# Swapping side chains on a nanobody against a DUF86 protein

The target is a DUF86 domain-containing protein from Pseudomonadota.

Target sequence: MRLDVYQEETAQIARYQSEVLADARKKLASGEALSRLEQNGVLHALQVLVEYAIGKAKHLLKAAGQEIPISAYDTFVSLAAIEQIQSEQLDDWNRAVGLRNRIVHDYMNIRMNVVLELVRDKQYYFIVEFLLRPITQTK

Starting nanobody, numbered sequentially like the target: EVKLVESGGGLVQPGGSLRLSCAASGSISPFNYAGWYRQTPGKQRDLVADIFQSGYTEYGDSVKGRFTISRDNTKNTVYLQMNSLKPEDTAVYYCYGRLTTRLKYWGQGTQVTVSS

Computed backbone of the complex, before any changes:
Amino acid sequence: MRLDVYQEETAQIARYQSEVLADARKKLASGEALSRLEQNGVLHALQVLVEYAIGKAKHLLKAAGQEIPISAYDTFVSLAAIEQIQSEQLDDWNRAVGLRNRIVHDYMNIRMNVVLELVRDKQYYFIVEFLLRPITQTK
Amino acid sequence: EVKLVESGGGLVQPGGSLRLSCAASGSISPFNYAGWYRQTPGKQRDLVADIFQSGYTEYGDSVKGRFTISRDNTKNTVYLQMNSLKPEDTAVYYCYGRLTTRLKYWGQGTQVTVSS
């Protein structure tokens, strides 16, 4: 697969889900409560962003000739080791993977007020930036 | 310890301009996210403008087209150029920065007053 085509498709998904989260932020700023449907839309957007970030991290490792770890956590550790993300951000990536795992496996116990605060403060946006960042190749 | 210091606030006539600066003290990496928020008495802090490490910016609706946020990573400083100031821009302006989602910093605030 061509990395430039992959990157453009990834960027389209990132922009789309970022717009969903921006719409949620507008509602939160107006003081409105999100409906259950809208809350599910927020959770879905966050899940998709993290899943695409894991996928991109694996593509970057493969392009750099690195082994691709089985776990998402180790995937970002390996990516930091080749300096494609900052090691200072690994805690943020670990928390993002943890959130995605809770959405998928423990949906009924999600603390929605915590999620909405993360959305209001744009704490997810580093994921969007990673997805939008062009893929640079030395070959 | 990281400390954010705002400067550039003051009294200005309607239609005037001010430039706010927010400098981070200490030896730190550039912020992944920085921004300006403002607060009037009895209200919550509202986003004025923010800027991400990538250079992506967002503006509050009431300031779009009049205010410009920028950053200088070599000085680890964030600027807010405020043009065409209106009385409703009167507020305490706070600088906010994040190195990570858990390393968050607020400045002490600087007063901007737009009055004839």

All structures and binding effects here are computed predictions, not measurements.

## 1. Positions 30, 99 and 101

Swapping the binder's proline 30 to serine, leucine 99 to lysine and threonine 101 to valine gives a predicted gain and a new running best. In CDR3, Val101 gives up threonine's side-chain hydrogen bonds to the target's Asp92 and Arg95, keeps the backbone bond to Asp92, and extends its packing to Phe126. Ser30 and Lys99 only graze the target's Gln86 and Gln89. A greasier side chain plausibly suits Phe126, but the whole pose shifts and no swap can be credited alone.

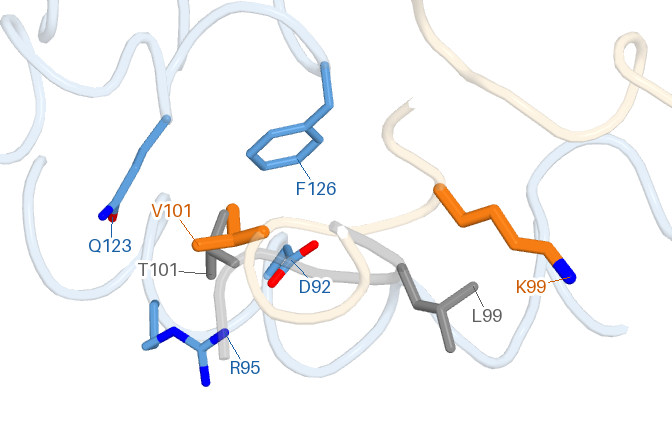
Threonine 101 to valine and leucine 99 to lysine, with old side chains gray, new ones orange, and target Asp92, Arg95, Gln123 and Phe126 blue. Dashes in these pictures mark polar contacts in a single prediction; the discussion ignores those that don't recur across predictions.

## 2. Position 52

With phenylalanine 52 to leucine, the design ranks about the same, and the running best stands. This CDR2 residue still rests on the target's Tyr125, Val128 and Glu129, losing only Leu132. The patch seems to accept a hydrophobic side chain without a ring.

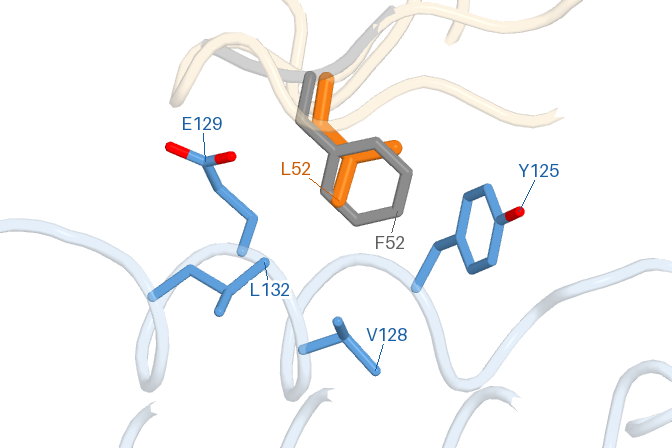
Phenylalanine 52 to leucine, beside target Tyr125, Val128, Glu129 and Leu132.

## 3. Position 101

Valine 101 to alanine scores far below the running best. Alanine touches the same target residues, Asp92, Gln123 and Phe126, but its lone methyl probably fills the space poorly. The binder's Asn32 and Thr100 also lose contacts with the target's Gln89 and Glu88.

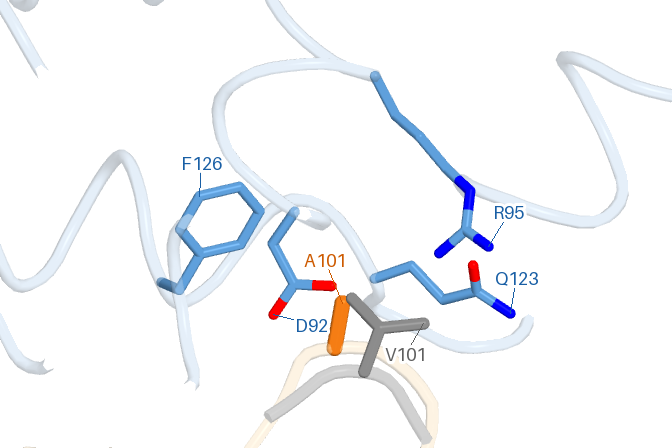
Valine 101 to alanine, beside target Asp92, Arg95, Gln123 and Phe126.

## 4. Positions 96 and 98

Together, tyrosine 96 to leucine and arginine 98 to alanine bring a large predicted loss. Tyr96 hydrogen-bonds to the target's Lys122, while Arg98 holds Asp121 through both a salt bridge and a bond to its backbone. Neither nonpolar replacement makes a steady contact, and a new bridge from the binder's Arg102 to the target's Asp91 does not compensate.

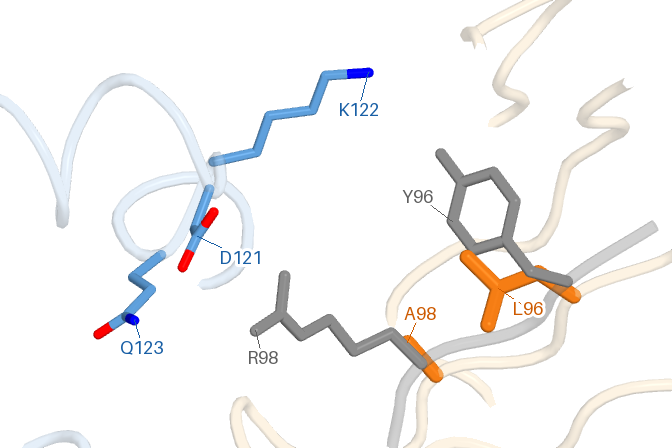
Arginine 98 to alanine and tyrosine 96 to leucine, beside target Asp121, Lys122 and Gln123.

## 5. Positions 52, 96 and 98

Phenylalanine 52 to leucine, tyrosine 96 to lysine and arginine 98 to leucine make the design far less likely to bind, by the model. Leu52 packs as it did in step 2, where it was harmless, so suspicion falls on the other two. Both again lose their hold on the target's Asp121 and Lys122, and a positive charge at 96 is no rescue.

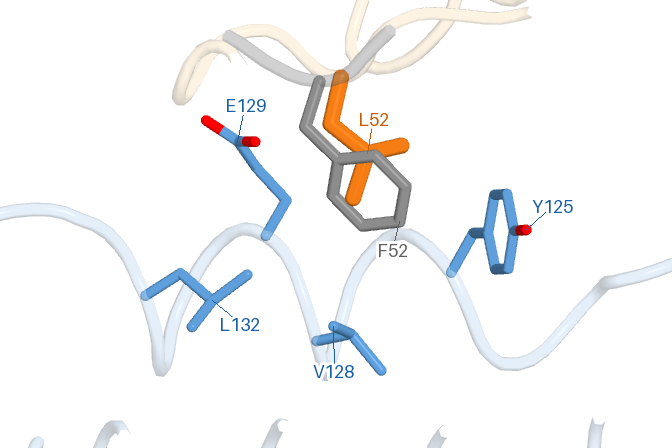
Phenylalanine 52 to leucine, beside target Tyr125, Val128, Glu129 and Leu132.

## 6. Position 101

The design with valine 101 to lysine ranks far worse. Lysine keeps the backbone bond to the target's Asp92 but stops packing on Asp92 and Phe126, and brings its positive charge near Arg95. Taken with alanine, this suggests a site for a compact, uncharged side chain with some bulk.

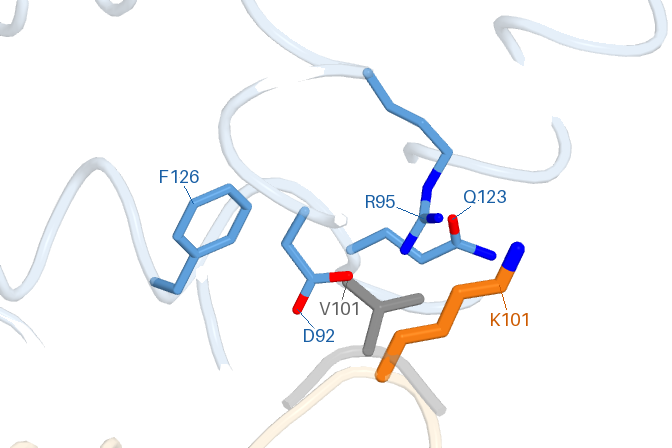
Valine 101 to lysine, beside target Asp92, Arg95, Gln123 and Phe126.

## 7. Positions 56 and 96

Tyrosine 56 to leucine with tyrosine 96 to phenylalanine scores level with the running best, which stays. Leu56 keeps the target's Leu132 but loses Arg15, and Phe96 has no hydroxyl to offer Lys122, which gains a salt bridge with the binder's Glu58. Since the bond from 96 appears dispensable, losing Arg98 is the likelier trouble in steps 4 and 5, though it is never swapped alone.

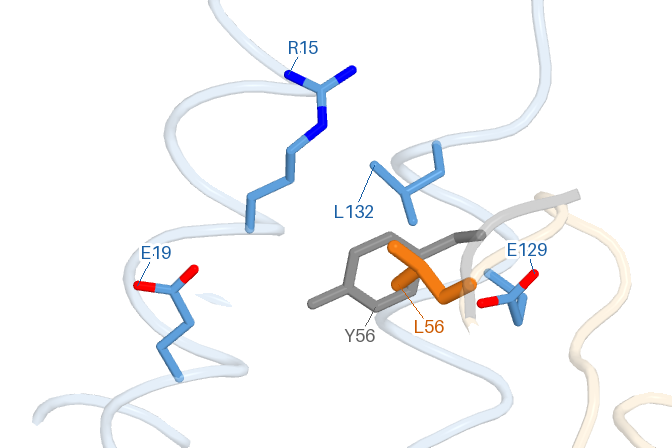
Tyrosine 56 to leucine, beside target Arg15, Glu19, Glu129 and Leu132.

## 8. Position 32

Asparagine 32 to tyrosine ranks better and becomes the running best. In CDR1, the asparagine hydrogen-bonds to the target's Gln89 and touches Phe126. Tyrosine drops that bond but lies across Tyr125, Phe126 and Glu129. Covering this partly aromatic helix face apparently outweighs both the lost bond and another from the binder's Ser54 backbone to Glu129.

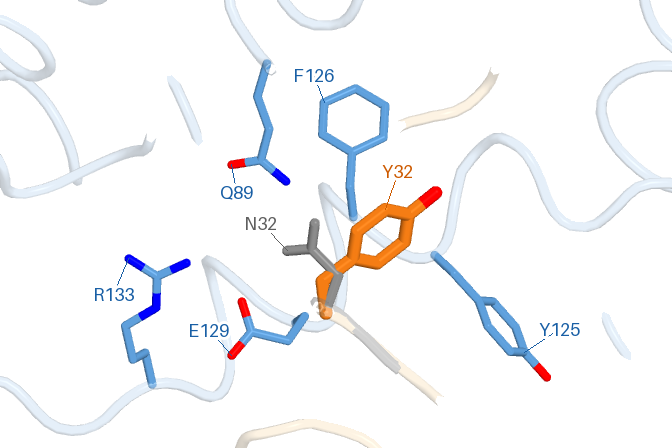
Asparagine 32 to tyrosine, beside target Gln89, Tyr125, Phe126 and Glu129.

## 9. Position 33

A predicted loss follows tyrosine 33 to aspartate. Aspartate still touches the target's Tyr125, but a small charged group is probably a poorer partner for that ring. The binder's Asp50 also loses its hydrogen bond and packing with Tyr125.

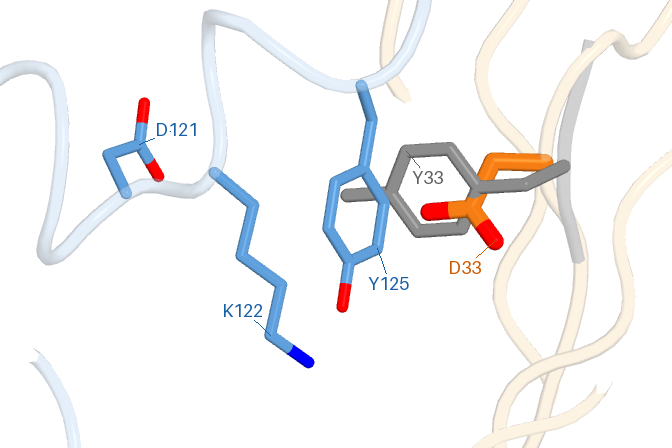
Tyrosine 33 to aspartate, beside target Asp121, Lys122 and Tyr125.

## 10. Positions 31 and 52

Phenylalanine 31 to leucine plus phenylalanine 52 to leucine scores above the running best and replaces it. Direct contacts do not explain this: position 31 has no steady partner before or after, and 52 keeps the same three. Nearby, the binder's Gln53 and Ser54 gain hydrogen bonds to the target's Glu129, while Tyr37 and Asp50 lose bonds to Lys122 and Tyr125. CDR2 may be settling differently, but neither swap is tested alone on this background.

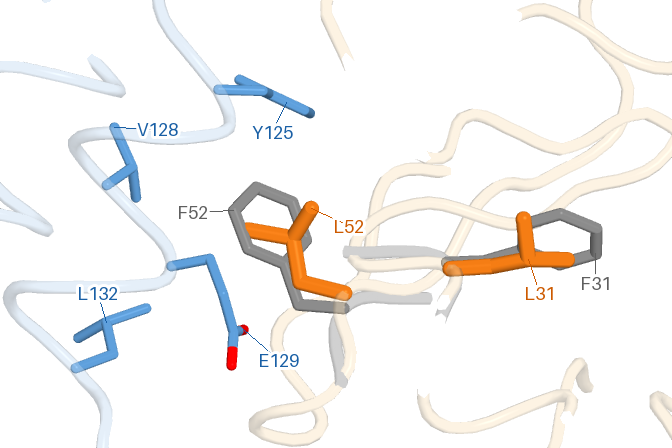
Phenylalanines 52 and 31 to leucine, with target Tyr125, Val128, Glu129 and Leu132.

## 11. Position 100

By the model, threonine 100 to arginine leaves the design less likely to bind. Threonine packs against the target's Glu88 and Gln89. Arginine loses Gln89 and bonds to the backbone of Glu88 without forming a salt bridge, while the binder's Tyr56 and Arg98 each lose a hydrogen bond. An opposite charge nearby does not guarantee a useful pairing.

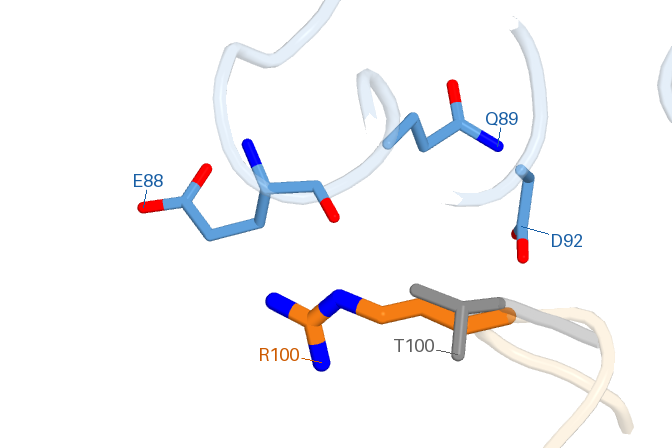
Threonine 100 to arginine, beside target Glu88, Gln89 and Asp92.

## 12. Position 56

Tyrosine 56 to glycine ranks worse. In the running best, this tyrosine packs on the target's Arg15 and Leu132 and hydrogen-bonds to Ser18 and Glu19. Glycine does none of this, and its flexibility may loosen CDR2, where Gln53 and Ser54 each lose a bond to the target's Glu129. Leucine's earlier tolerance suggests that bulk matters here.

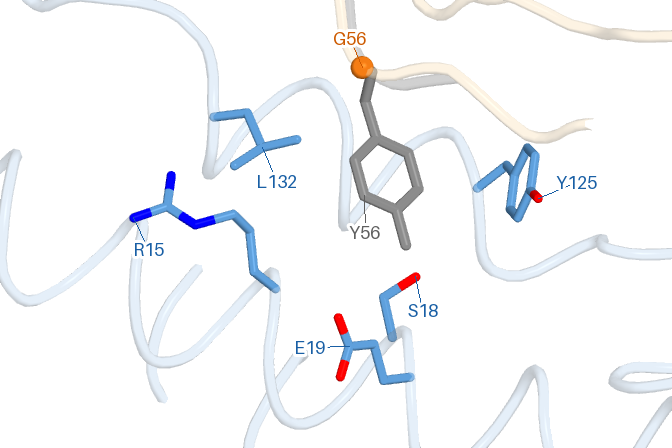
Tyrosine 56 to glycine, beside target Arg15, Ser18, Glu19 and Leu132.

## 13. Positions 30 and 32

Pairing serine 30 to threonine with tyrosine 32 to isoleucine yields a predicted loss. Thr30 gains a backbone hydrogen bond to the target's Gln86, while Ile32 keeps Phe126 and Glu129 but misses Tyr125. The shorter reach at 32 is a plausible cause, although the swaps are not separated.

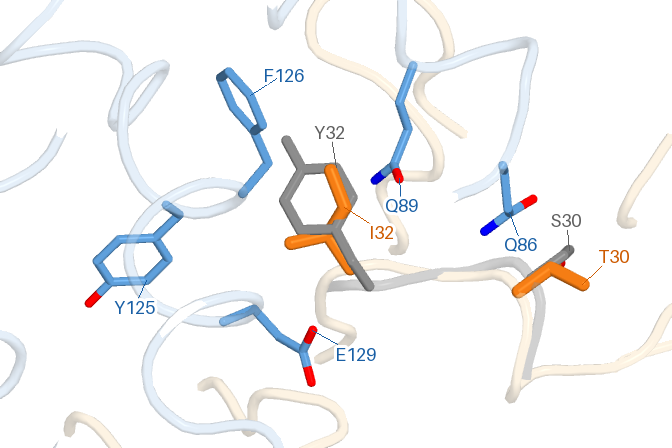
Tyrosine 32 to isoleucine and serine 30 to threonine, beside target Gln86, Tyr125, Phe126 and Glu129.

## 14. Positions 32 and 54

With tyrosine 32 to lysine and serine 54 to asparagine, the design scores far below the running best. The swaps remove the ring lying on the target's Tyr125 and Phe126 and the hydroxyl bonded to Glu129. The model cannot place this binder reliably, so its new contacts are unknown and either swap could be responsible.

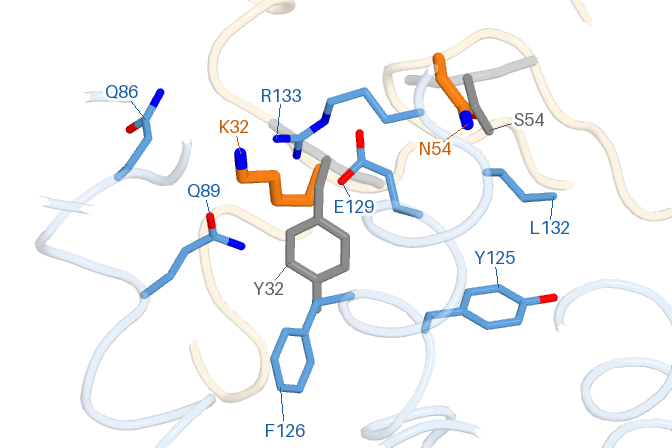
Tyrosine 32 to lysine and serine 54 to asparagine, with target Tyr125, Phe126, Glu129 and Leu132.

## 15. Positions 32 and 56

Tyrosine 32 to serine and tyrosine 56 to histidine together rank far worse. Ser32 behaves like the original asparagine, bonding to the target's Gln89 and touching Phe126 but leaving Tyr125 and Glu129. His56 still packs on Arg15 and Leu132 but lacks the bonds to Ser18 and Glu19. Both losses may contribute.

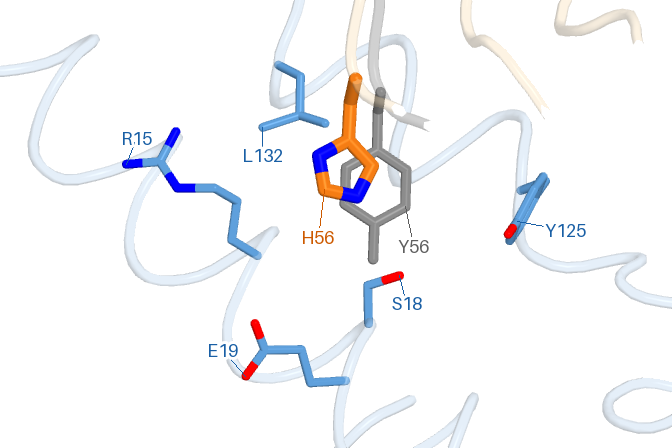
Tyrosine 56 to histidine, beside target Arg15, Ser18, Glu19 and Leu132.

## What this target wants

The best design comes from step 10 and ranks far better than the start, with a confidently predicted interface. It carries Ser30, Leu31, Tyr32, Leu52, Lys99 and Val101.

Final sequence: EVKLVESGGGLVQPGGSLRLSCAASGSISSLYYAGWYRQTPGKQRDLVADILQSGYTEYGDSVKGRFTISRDNTKNTVYLQMNSLKPEDTAVYYCYGRKTVRLKYWGQGTQVTVSS

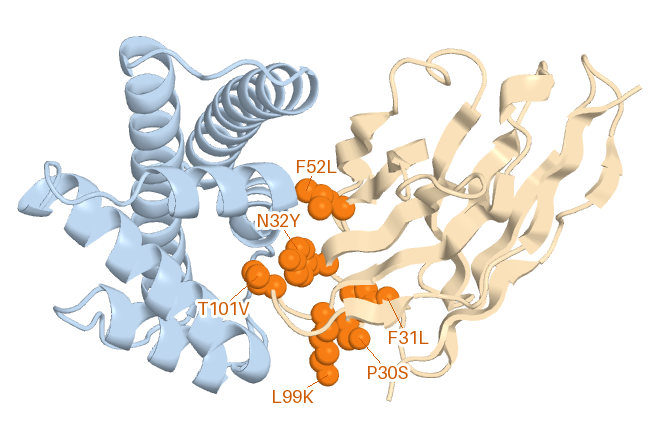
The final complex, with the target pale blue, the binder pale orange, and side chains that differ from the start as orange spheres.

The predictions favor covering the target's helix from Tyr125 to Leu132. On the binder, that means tyrosines at 32 and 33, leucine or phenylalanine at 52, and a bulky residue at 56, where tyrosine also reaches the target's Ser18 and Glu19. Valine is the best residue tried at 101, against the target's Asp92, Gln123 and Phe126.

Polar contacts surround this packing. The binder's Arg98 and Lys104 pair with the target's Asp121, Asp50 and Glu58 with Lys122, and Lys99 with Glu88, while Gln53 and Ser54 hydrogen-bond to Glu129. None of these is tested alone, but Arg98 looks especially worth keeping.

The predictions disfavor alanine or lysine at binder position 101, aspartate at 33, arginine at 100 and glycine at 56. Every combination that replaces Tyr32 or Arg98 also ranks worse.